# Changing an antibody against a cupin domain protein

A threonine sits just past a cluster of prolines in a loop of the target, a cupin domain-containing protein from the TACK group of archaea. Those prolines offer nonpolar rings but cannot donate hydrogen bonds, whereas the threonine can bond through both backbone and side chain. The binder facing this loop is an antibody Fv.

Target sequence: MPVINAKEITGYLVPKPAERELKVVLAPQLGNYDKATILLSLIPPGSSTGLHQHGSDEIMYVVSGEGEAIEIVEGKQTVTKIKPGYVIRTTPGIQHEIKNTGSTTLELFCVFIPPLPTAGAVAEAINKAKEYYSTKRQ

Starting design: VH: EVQLVESGGGLVKPGGSLKLSCAASGFTFSGYDMSWVRQTPEKRLEWVAMISPNSNYKYYPDSVKGRFTISRDNAKNTLYLQMSSLRSEDTAMYYCARDSEFLDFDYWGQGTLVTVSA VL: DIQMTQSPASQSASLGESVTITCLASQTVYESVAWYQQKPGKSPQLLIYAANNLADGVPSRFSGSGSGTKFSFKISSLQAEDFVSYYCQQAFDYPYTFGGGTKLEIK

Computed backbone of the complex, before any changes:
Amino acid sequence: MPVINAKEITGYLVPKPAERELKVVLAPQLGNYDKATILLSLIPPGSSTGLHQHGSDEIMYVVSGEGEAIEIVEGKQTVTKIKPGYVIRTTPGIQHEIKNTGSTTLELFCVFIPPLPTAGAVAEAINKAKEYYSTKRQ
Amino acid sequence: EVQLVESGGGLVKPGGSLKLSCAASGFTFSGYDMSWVRQTPEKRLEWVAMISPNSNYKYYPDSVKGRFTISRDNAKNTLYLQMSSLRSEDTAMYYCARDSEFLDFDYWGQGTLVTVSA
Amino acid sequence: DIQMTQSPASQSASLGESVTITCLASQTVYESVAWYQQKPGKSPQLLIYAANNLADGVPSRFSGSGSGTKFSFKISSLQAEDFVSYYCQQAFDYPYTFGGGTKLEIK
């Protein structure tokens, strides 16, 4: 029964304008889970994920911090304040953004189903996680 | 209307160099991943380069890695492909393509022909 | 690299018939497959993304299905303009790769 301390995983620092740290915990590309991508997203104050969409269903749990979840459906924007204990679900193709409106790091536990493809920031975060696992002996 | 127009193709000898350009219009160019995709004389499609909106991420298949360089100038809405150490197998129609959020290519230019021949 | 094995390489059919084209991935690509149409002398055009979603403006006679390693592309009630070439592409991992293509010819 592997137990993983996600916070110890080496993360990828996404550059501006969507500055944040991504720590990939479980993914097919790591060889440790083949049904989803699971990661931590650590968003510093004043930053956000940027408005985006993807082909995976995404579930986010707010671990700490506070902010706003933004969703655009049929051109209509909805903004919801979020805090620890909140769950955010986005469906494929829906534009969304998570902003840190607080004064501390906004920490999100994120699940993507199906797993995210190897591209952009996710590809780099997977490489950082591989470096971490390659040096660790458990 | 999304438009992508390639230029800079031509005839070049093996070992030579060539720089392709792609002029983009009808969309916010600086917000999209962009790719080059080529089609060989045998009609096979091959992805050859990708660049992220701010140029932080560039990816290539092994067949062109080290020989091709993708770049962009967001102020000019232009994508580039610098090709060097060209080989006969690089002969193809080169397309400029916009990557979607699903990592397929949702808009393509009409292509520019590169012929590598002694 | 993920290989995409597309079949058949060519297919003859008549107006109004249905045809199915298959792509096999060498490893799971989940639902990350696109299908393209290419008319002679033109660039490819996206028809299907994420295995089964029609791109904007694509007629409903085109459809896609599959997940994992096996994907199908179907054209129902073939029209004269459909007798052109078709390609699949996996969009899961670098390098992104295409199937070898299928040329559809009228009998």

All structures and outcomes here are computed, and none has been confirmed by experiment. H: and L: mark the binder's heavy and light chains, numbered sequentially along each sequence shown. Residues without a prefix belong to the target.

At the start, L:F92 lies against Q29 and P117 and makes a backbone-to-backbone hydrogen bond with the threonine, T118. L:Y30 rests on P28 and P115, heavy CDR2 meets Y12 and the helix carrying E124, and heavy CDR3 reaches Q53 and G55. Each round changes the running best, initially this design.

## Round 1: H:N54D, L:Y30S, L:Y94G and L:P95R

With these changes, modelled binding to the target drops sharply.

The variant cannot be placed reliably, so we reason from the old contacts. In light CDR1, L:Y30 covers P28 and P115 and hydrogen-bonds to the backbone of D34, a span serine is probably too short to match. Glycine also removes the L:Y94 ring from A119. H:N54 only grazes the target and L:P95 has no stable contact, though replacing a proline could reshape light CDR3.

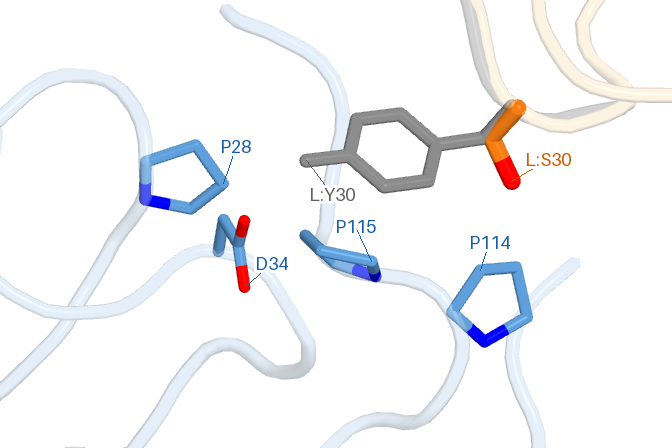
L:Y30S is overlaid on the earlier pose, with the old side chain gray, the new one orange and target residues P28, D34, P114 and P115 blue. These views use one predicted model apiece and draw its polar contacts as dashes; the text follows the consensus of the predictions, so the two can differ.

## Round 2: H:N54D, L:Y30S, L:F92Y and L:Y94G

With this set present, the binder's hold is predicted to loosen greatly.

Again no dependable pose emerges. L:P95 is intact this time, so a large loss does not require its replacement. Suspicion falls on the shared changes, especially the removal of two contacting tyrosines. Any effect of the hydroxyl added by L:F92Y is hidden among them.

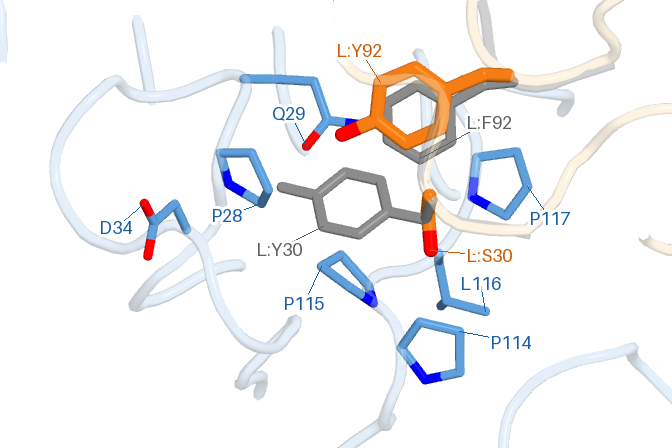
L:F92Y and L:Y30S are overlaid on the earlier pose near P28, Q29, D34, P115 and P117.

## Round 3: H:Y57F and L:S32T

In the prediction, this variant performs worse than the running best.

H:F57 keeps the ring's contacts with Y12, G120, A121 and E124, but without a hydroxyl it loses the hydrogen bond to Y12. L:T32 brushes P117 just as serine does. In this pose the missing bond is the likelier cost, although neither change is tested alone.

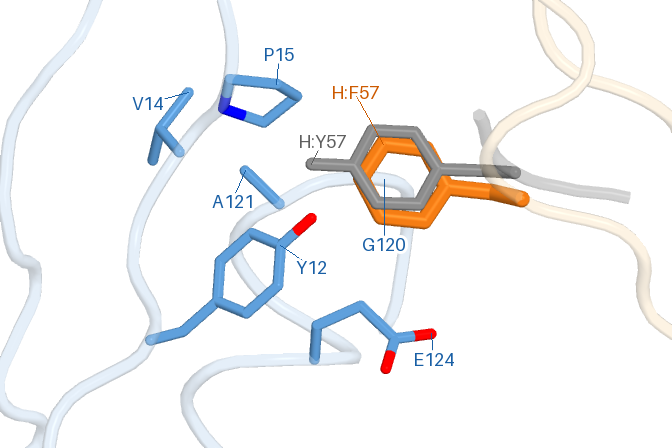
H:Y57F is shown with Y12, G120, A121 and E124.

## Round 4: H:Y57N and L:S32G

Should these changes be made, recognition of the target is expected to deteriorate badly.

The new contacts are too uncertain to read. Asparagine can form hydrogen bonds, but it lacks the broad face that H:Y57 sets against Y12 and the helix. L:S32G gives up little contact, yet glycine may make light CDR1 more flexible.

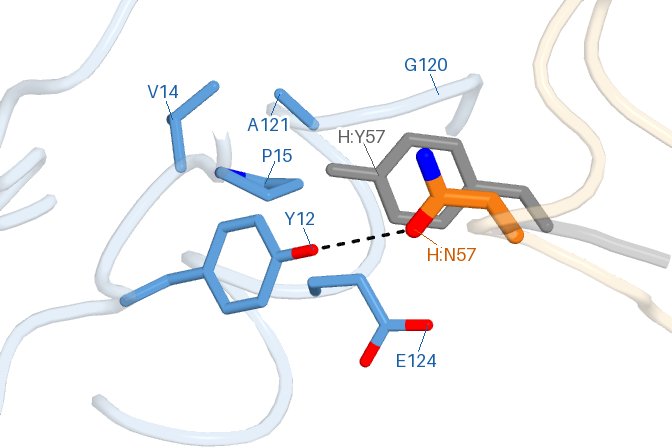
H:Y57N appears beside Y12, P15, A121 and E124.

## Round 5: H:Y57V and H:F102A

Predicted affinity for this variant goes down steeply.

Two rings disappear, one from beside Y12 and E124 and one from against G55, and the complex has no trustworthy arrangement. Valine is nonpolar but short and branched, so it probably cannot cover the same surface as tyrosine. Its effect cannot be separated from the alanine's.

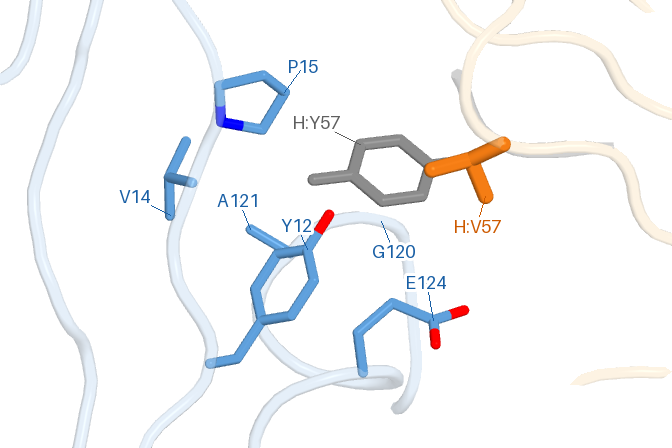
H:Y57V is overlaid on the earlier pose near Y12, G120, A121 and E124.

## Round 6: H:Y59K, H:E101T, H:F102N and L:Y30F

These substitutions greatly reduce computed affinity for the target.

Each alters a contact: H:Y59 hydrogen-bonds to E124, H:E101 to Q53 and L:Y30 to the D34 backbone, while H:F102 leans on G55. Lysine might seem a natural partner for E124, but there is no reliable structure to show such a pairing. Disturbing several polar contacts at once plausibly explains the loss. The starting design remains the running best.

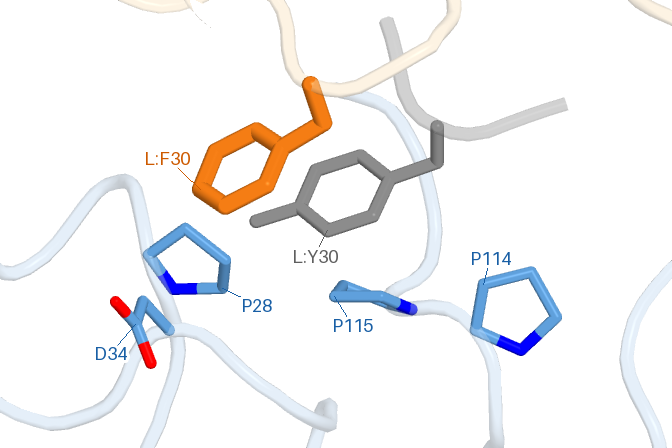
L:Y30F is shown with P28, D34, P114 and P115.

## Round 7: H:F102Y, H:D104G, L:E31N and L:V33L

With these changes, modelled binding rises, and all four are carried forward.

The pose shifts. Where H:F102 met G55, H:Y102 lies against H54, P117, A119 and V122. L:N31, replacing a glutamate with no lasting contact, hydrogen-bonds to the G55 backbone and touches P114. An amide suits exposed backbone because it can both donate and accept hydrogen bonds.

Elsewhere, H:L103 gains Q53 and L:A50 gains G55, while H:N56 leaves P15 and H:Y57 leaves G120 and A121. H:D104G and L:V33L involve no stable contact before or after, so any contribution is presumably indirect. The credit belongs to the set.

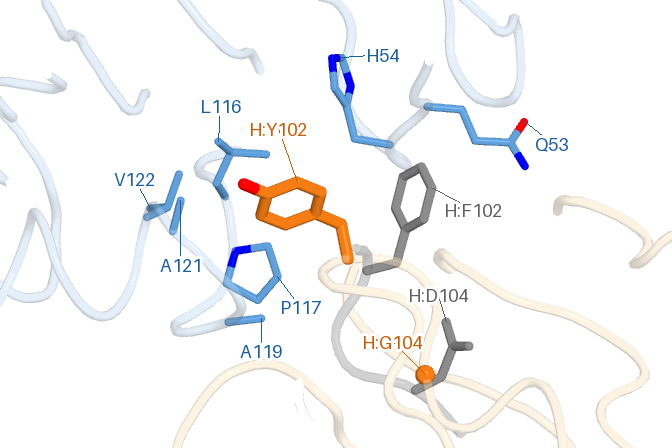
H:F102Y and H:D104G are shown near H54, P117, A119 and V122, with the old binder overlaid on the new pose.

## Round 8: H:Y102H and L:Y49R

Provided this pair is present, the binder's predicted hold loosens.

Of the tyrosine's partners, H:H102 keeps only A119. The framework change L:Y49R removes a faint touch on Q53 and G93. H:E101 gains contact with Q53, but H:L103 loses it and L:A50 leaves G55. This disturbance along the Q53 to G55 loop may matter more than the smaller ring itself, and either change could cause it.

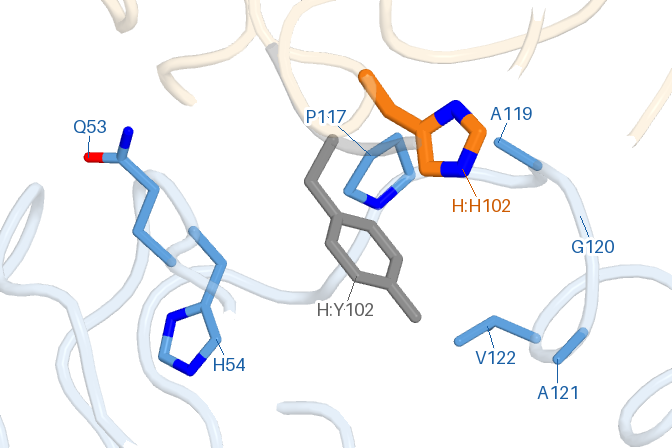
H:Y102H appears with Q53, H54, P117, A119 and V122.

## Round 9: H:D33M, H:Y102F and L:Y30G

This variant is computed to perform far worse than the running best.

H:M33 loses the aspartate's hydrogen bond to the G120 backbone. H:F102 retains H54 and P117 but not A119 or V122. L:G30 merely skims P114 and P115, giving up P28 and the bond to D34. L:T28 and L:F92 pick up nearby contacts, while H:L103 and L:A50 again lose Q53 and G55. Stripping the ring from the prolines is a plausible major cost, though it is not isolated.

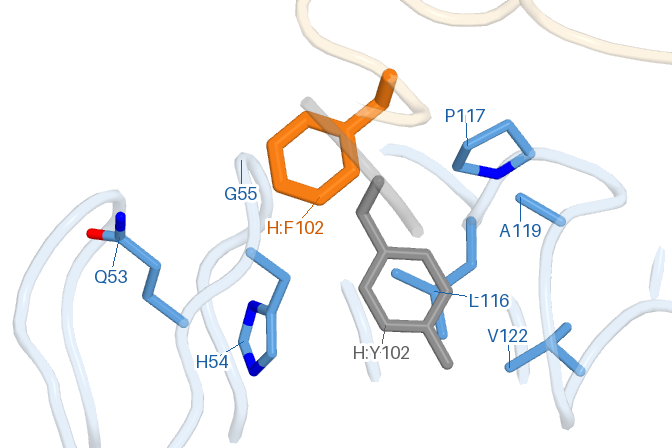
H:Y102F is shown with H54, P117, A119 and V122.

## Round 10: H:Y102R, L:N53D and L:D93K

Should this trio be introduced, predicted recognition deteriorates severely.

No credible pose remains. L:D93K replaces a hydrogen-bond partner of T118 and reverses its charge. Arginine brings a long, charged group toward nonpolar P117, A119 and V122, which may be costly to bury. L:N53 has only a glancing contact with P92 to lose.

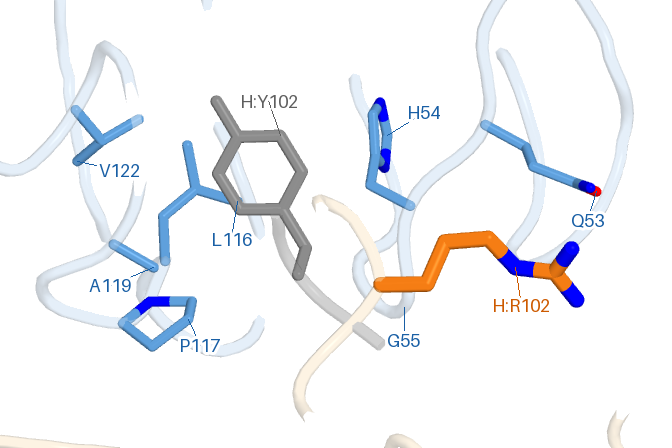
H:Y102R appears near H54, P117, A119 and V122.

## Round 11: H:Y57K, L:Y30R and L:N53F

Predicted affinity goes down a long way.

In the running best, H:Y57 lies along E124 and N127, and L:Y30 nestles among P28, D34, P114 and P115. Both become flexible cations, the peripheral L:N53 grows bulkier, and the binder's placement turns uncertain. The likely lesson is that a nearby acid does not make a positive charge a good substitute for a fitted ring.

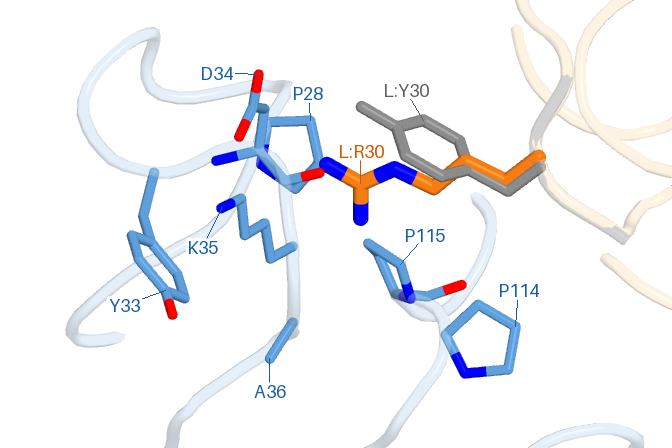
L:Y30R is overlaid on the earlier pose near P28, D34, K35, P114 and P115.

## Round 12: L:Y30R, L:N53K and L:F92T

These substitutions strongly reduce modelled affinity.

With no reliable new structure, the old one is our guide. L:Y30 and L:F92 both meet P28, and L:F92 also covers P117. Threonine could in principle keep the backbone bond to T118, but losing both rings probably leaves the prolines poorly covered. The slight contact of L:N53 explains little.

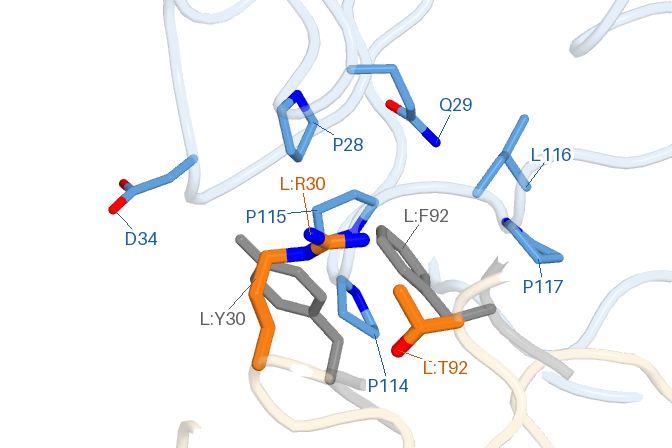
L:Y30R and L:F92T are shown with P28, Q29, D34, P115 and P117.

## Round 13: H:Y57F and H:Y102G

With this pair, modelled binding rises, and both changes join the running best.

H:F57 keeps E124 and loses N127, while H:G102 only brushes P117 and A119. The contacts do not explain the gain, though glycine may let heavy CDR3 relax.

Compare round 3, where H:Y57F removes a hydrogen bond to Y12. Here that bond is already absent, so the hydroxyl is probably cheaper to lose. A change has to be judged in its current pose.

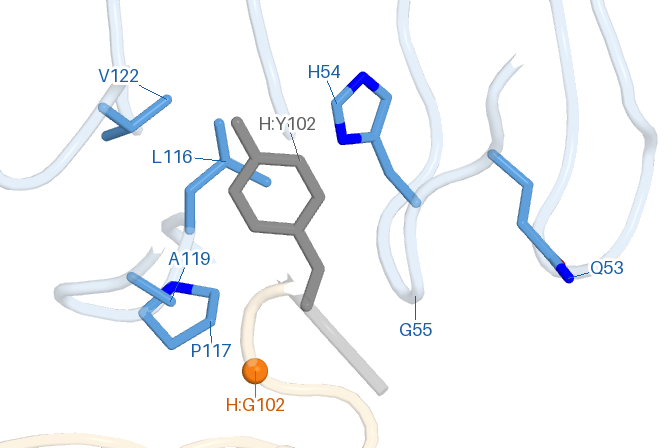
H:Y102G appears with H54, P117, A119 and V122.

## Round 14: H:D33Y, L:F92Y and L:Y96R

With these changes present, the binder's hold is predicted to tighten, and all three are kept.

H:Y33 trades a hydrogen bond to the G120 backbone for close contact with that glycine, whose lack of a side chain leaves room for a ring. L:Y92 preserves the P117 contact and T118 backbone bond, and adds a hydrogen bond to Q29. L:R96 bonds to the T118 backbone as the tyrosine did. Meanwhile H:F57 gains Y12 and L:Y30 loses P114. The Q29 bond is an appealing explanation, but any of the changes may contribute.

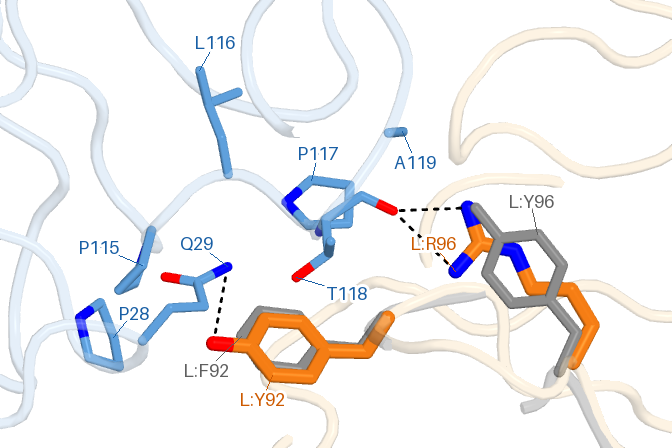
L:F92Y and L:Y96R are shown with Q29, P117, T118 and A119.

## The resulting design

The round 14 design is the overall best, with predicted binding far better than at the start. It carries H:D33Y, H:Y57F, H:F102G, H:D104G, L:E31N, L:V33L, L:F92Y and L:Y96R, and its interface is modelled with confidence.

Final design: VH: EVQLVESGGGLVKPGGSLKLSCAASGFTFSGYYMSWVRQTPEKRLEWVAMISPNSNFKYYPDSVKGRFTISRDNAKNTLYLQMSSLRSEDTAMYYCARDSEGLGFDYWGQGTLVTVSA VL: DIQMTQSPASQSASLGESVTITCLASQTVYNSLAWYQQKPGKSPQLLIYAANNLADGVPSRFSGSGSGTKFSFKISSLQAEDFVSYYCQQAYDYPRTFGGGTKLEIK

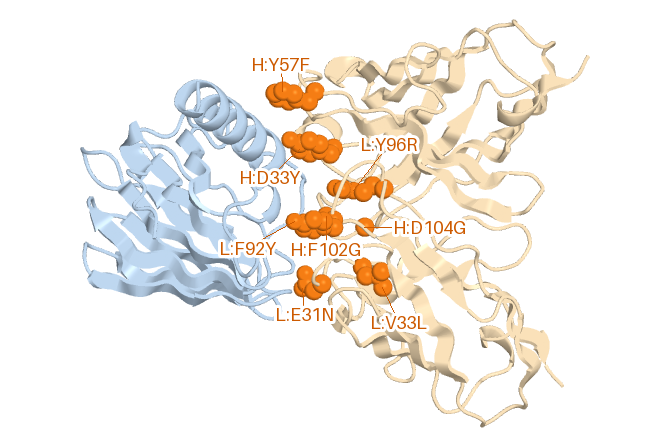
The whole final complex shows the target in pale blue and the binder in pale orange, with side chains that differ from the start as orange spheres.

## What this target wants

The predictions favor aromatic rings over the target's prolines, supported by hydrogen bonds to its backbone. L:Y30 covers P28 and P115 while bonding to D34, and L:Y92 covers P117 while bonding to T118 and Q29. L:Y94 rests against T118, and polar L:R96 and L:N31 reach the backbones of T118 and G55, respectively.

On the heavy chain, they favor a ring at position 57 beside Y12 and E124, with H:Y59 bonding to E124, H:Y33 against G120 and H:L103 against Q53. Heavy position 102 needs no ring in the shifted pose, where glycine serves.

They disfavor combinations that replace L:Y30, strip the ring from H:Y57, L:F92 or L:Y94, or reverse the charge of L:D93. Because every round bundles changes, these preferences for individual positions remain inferences.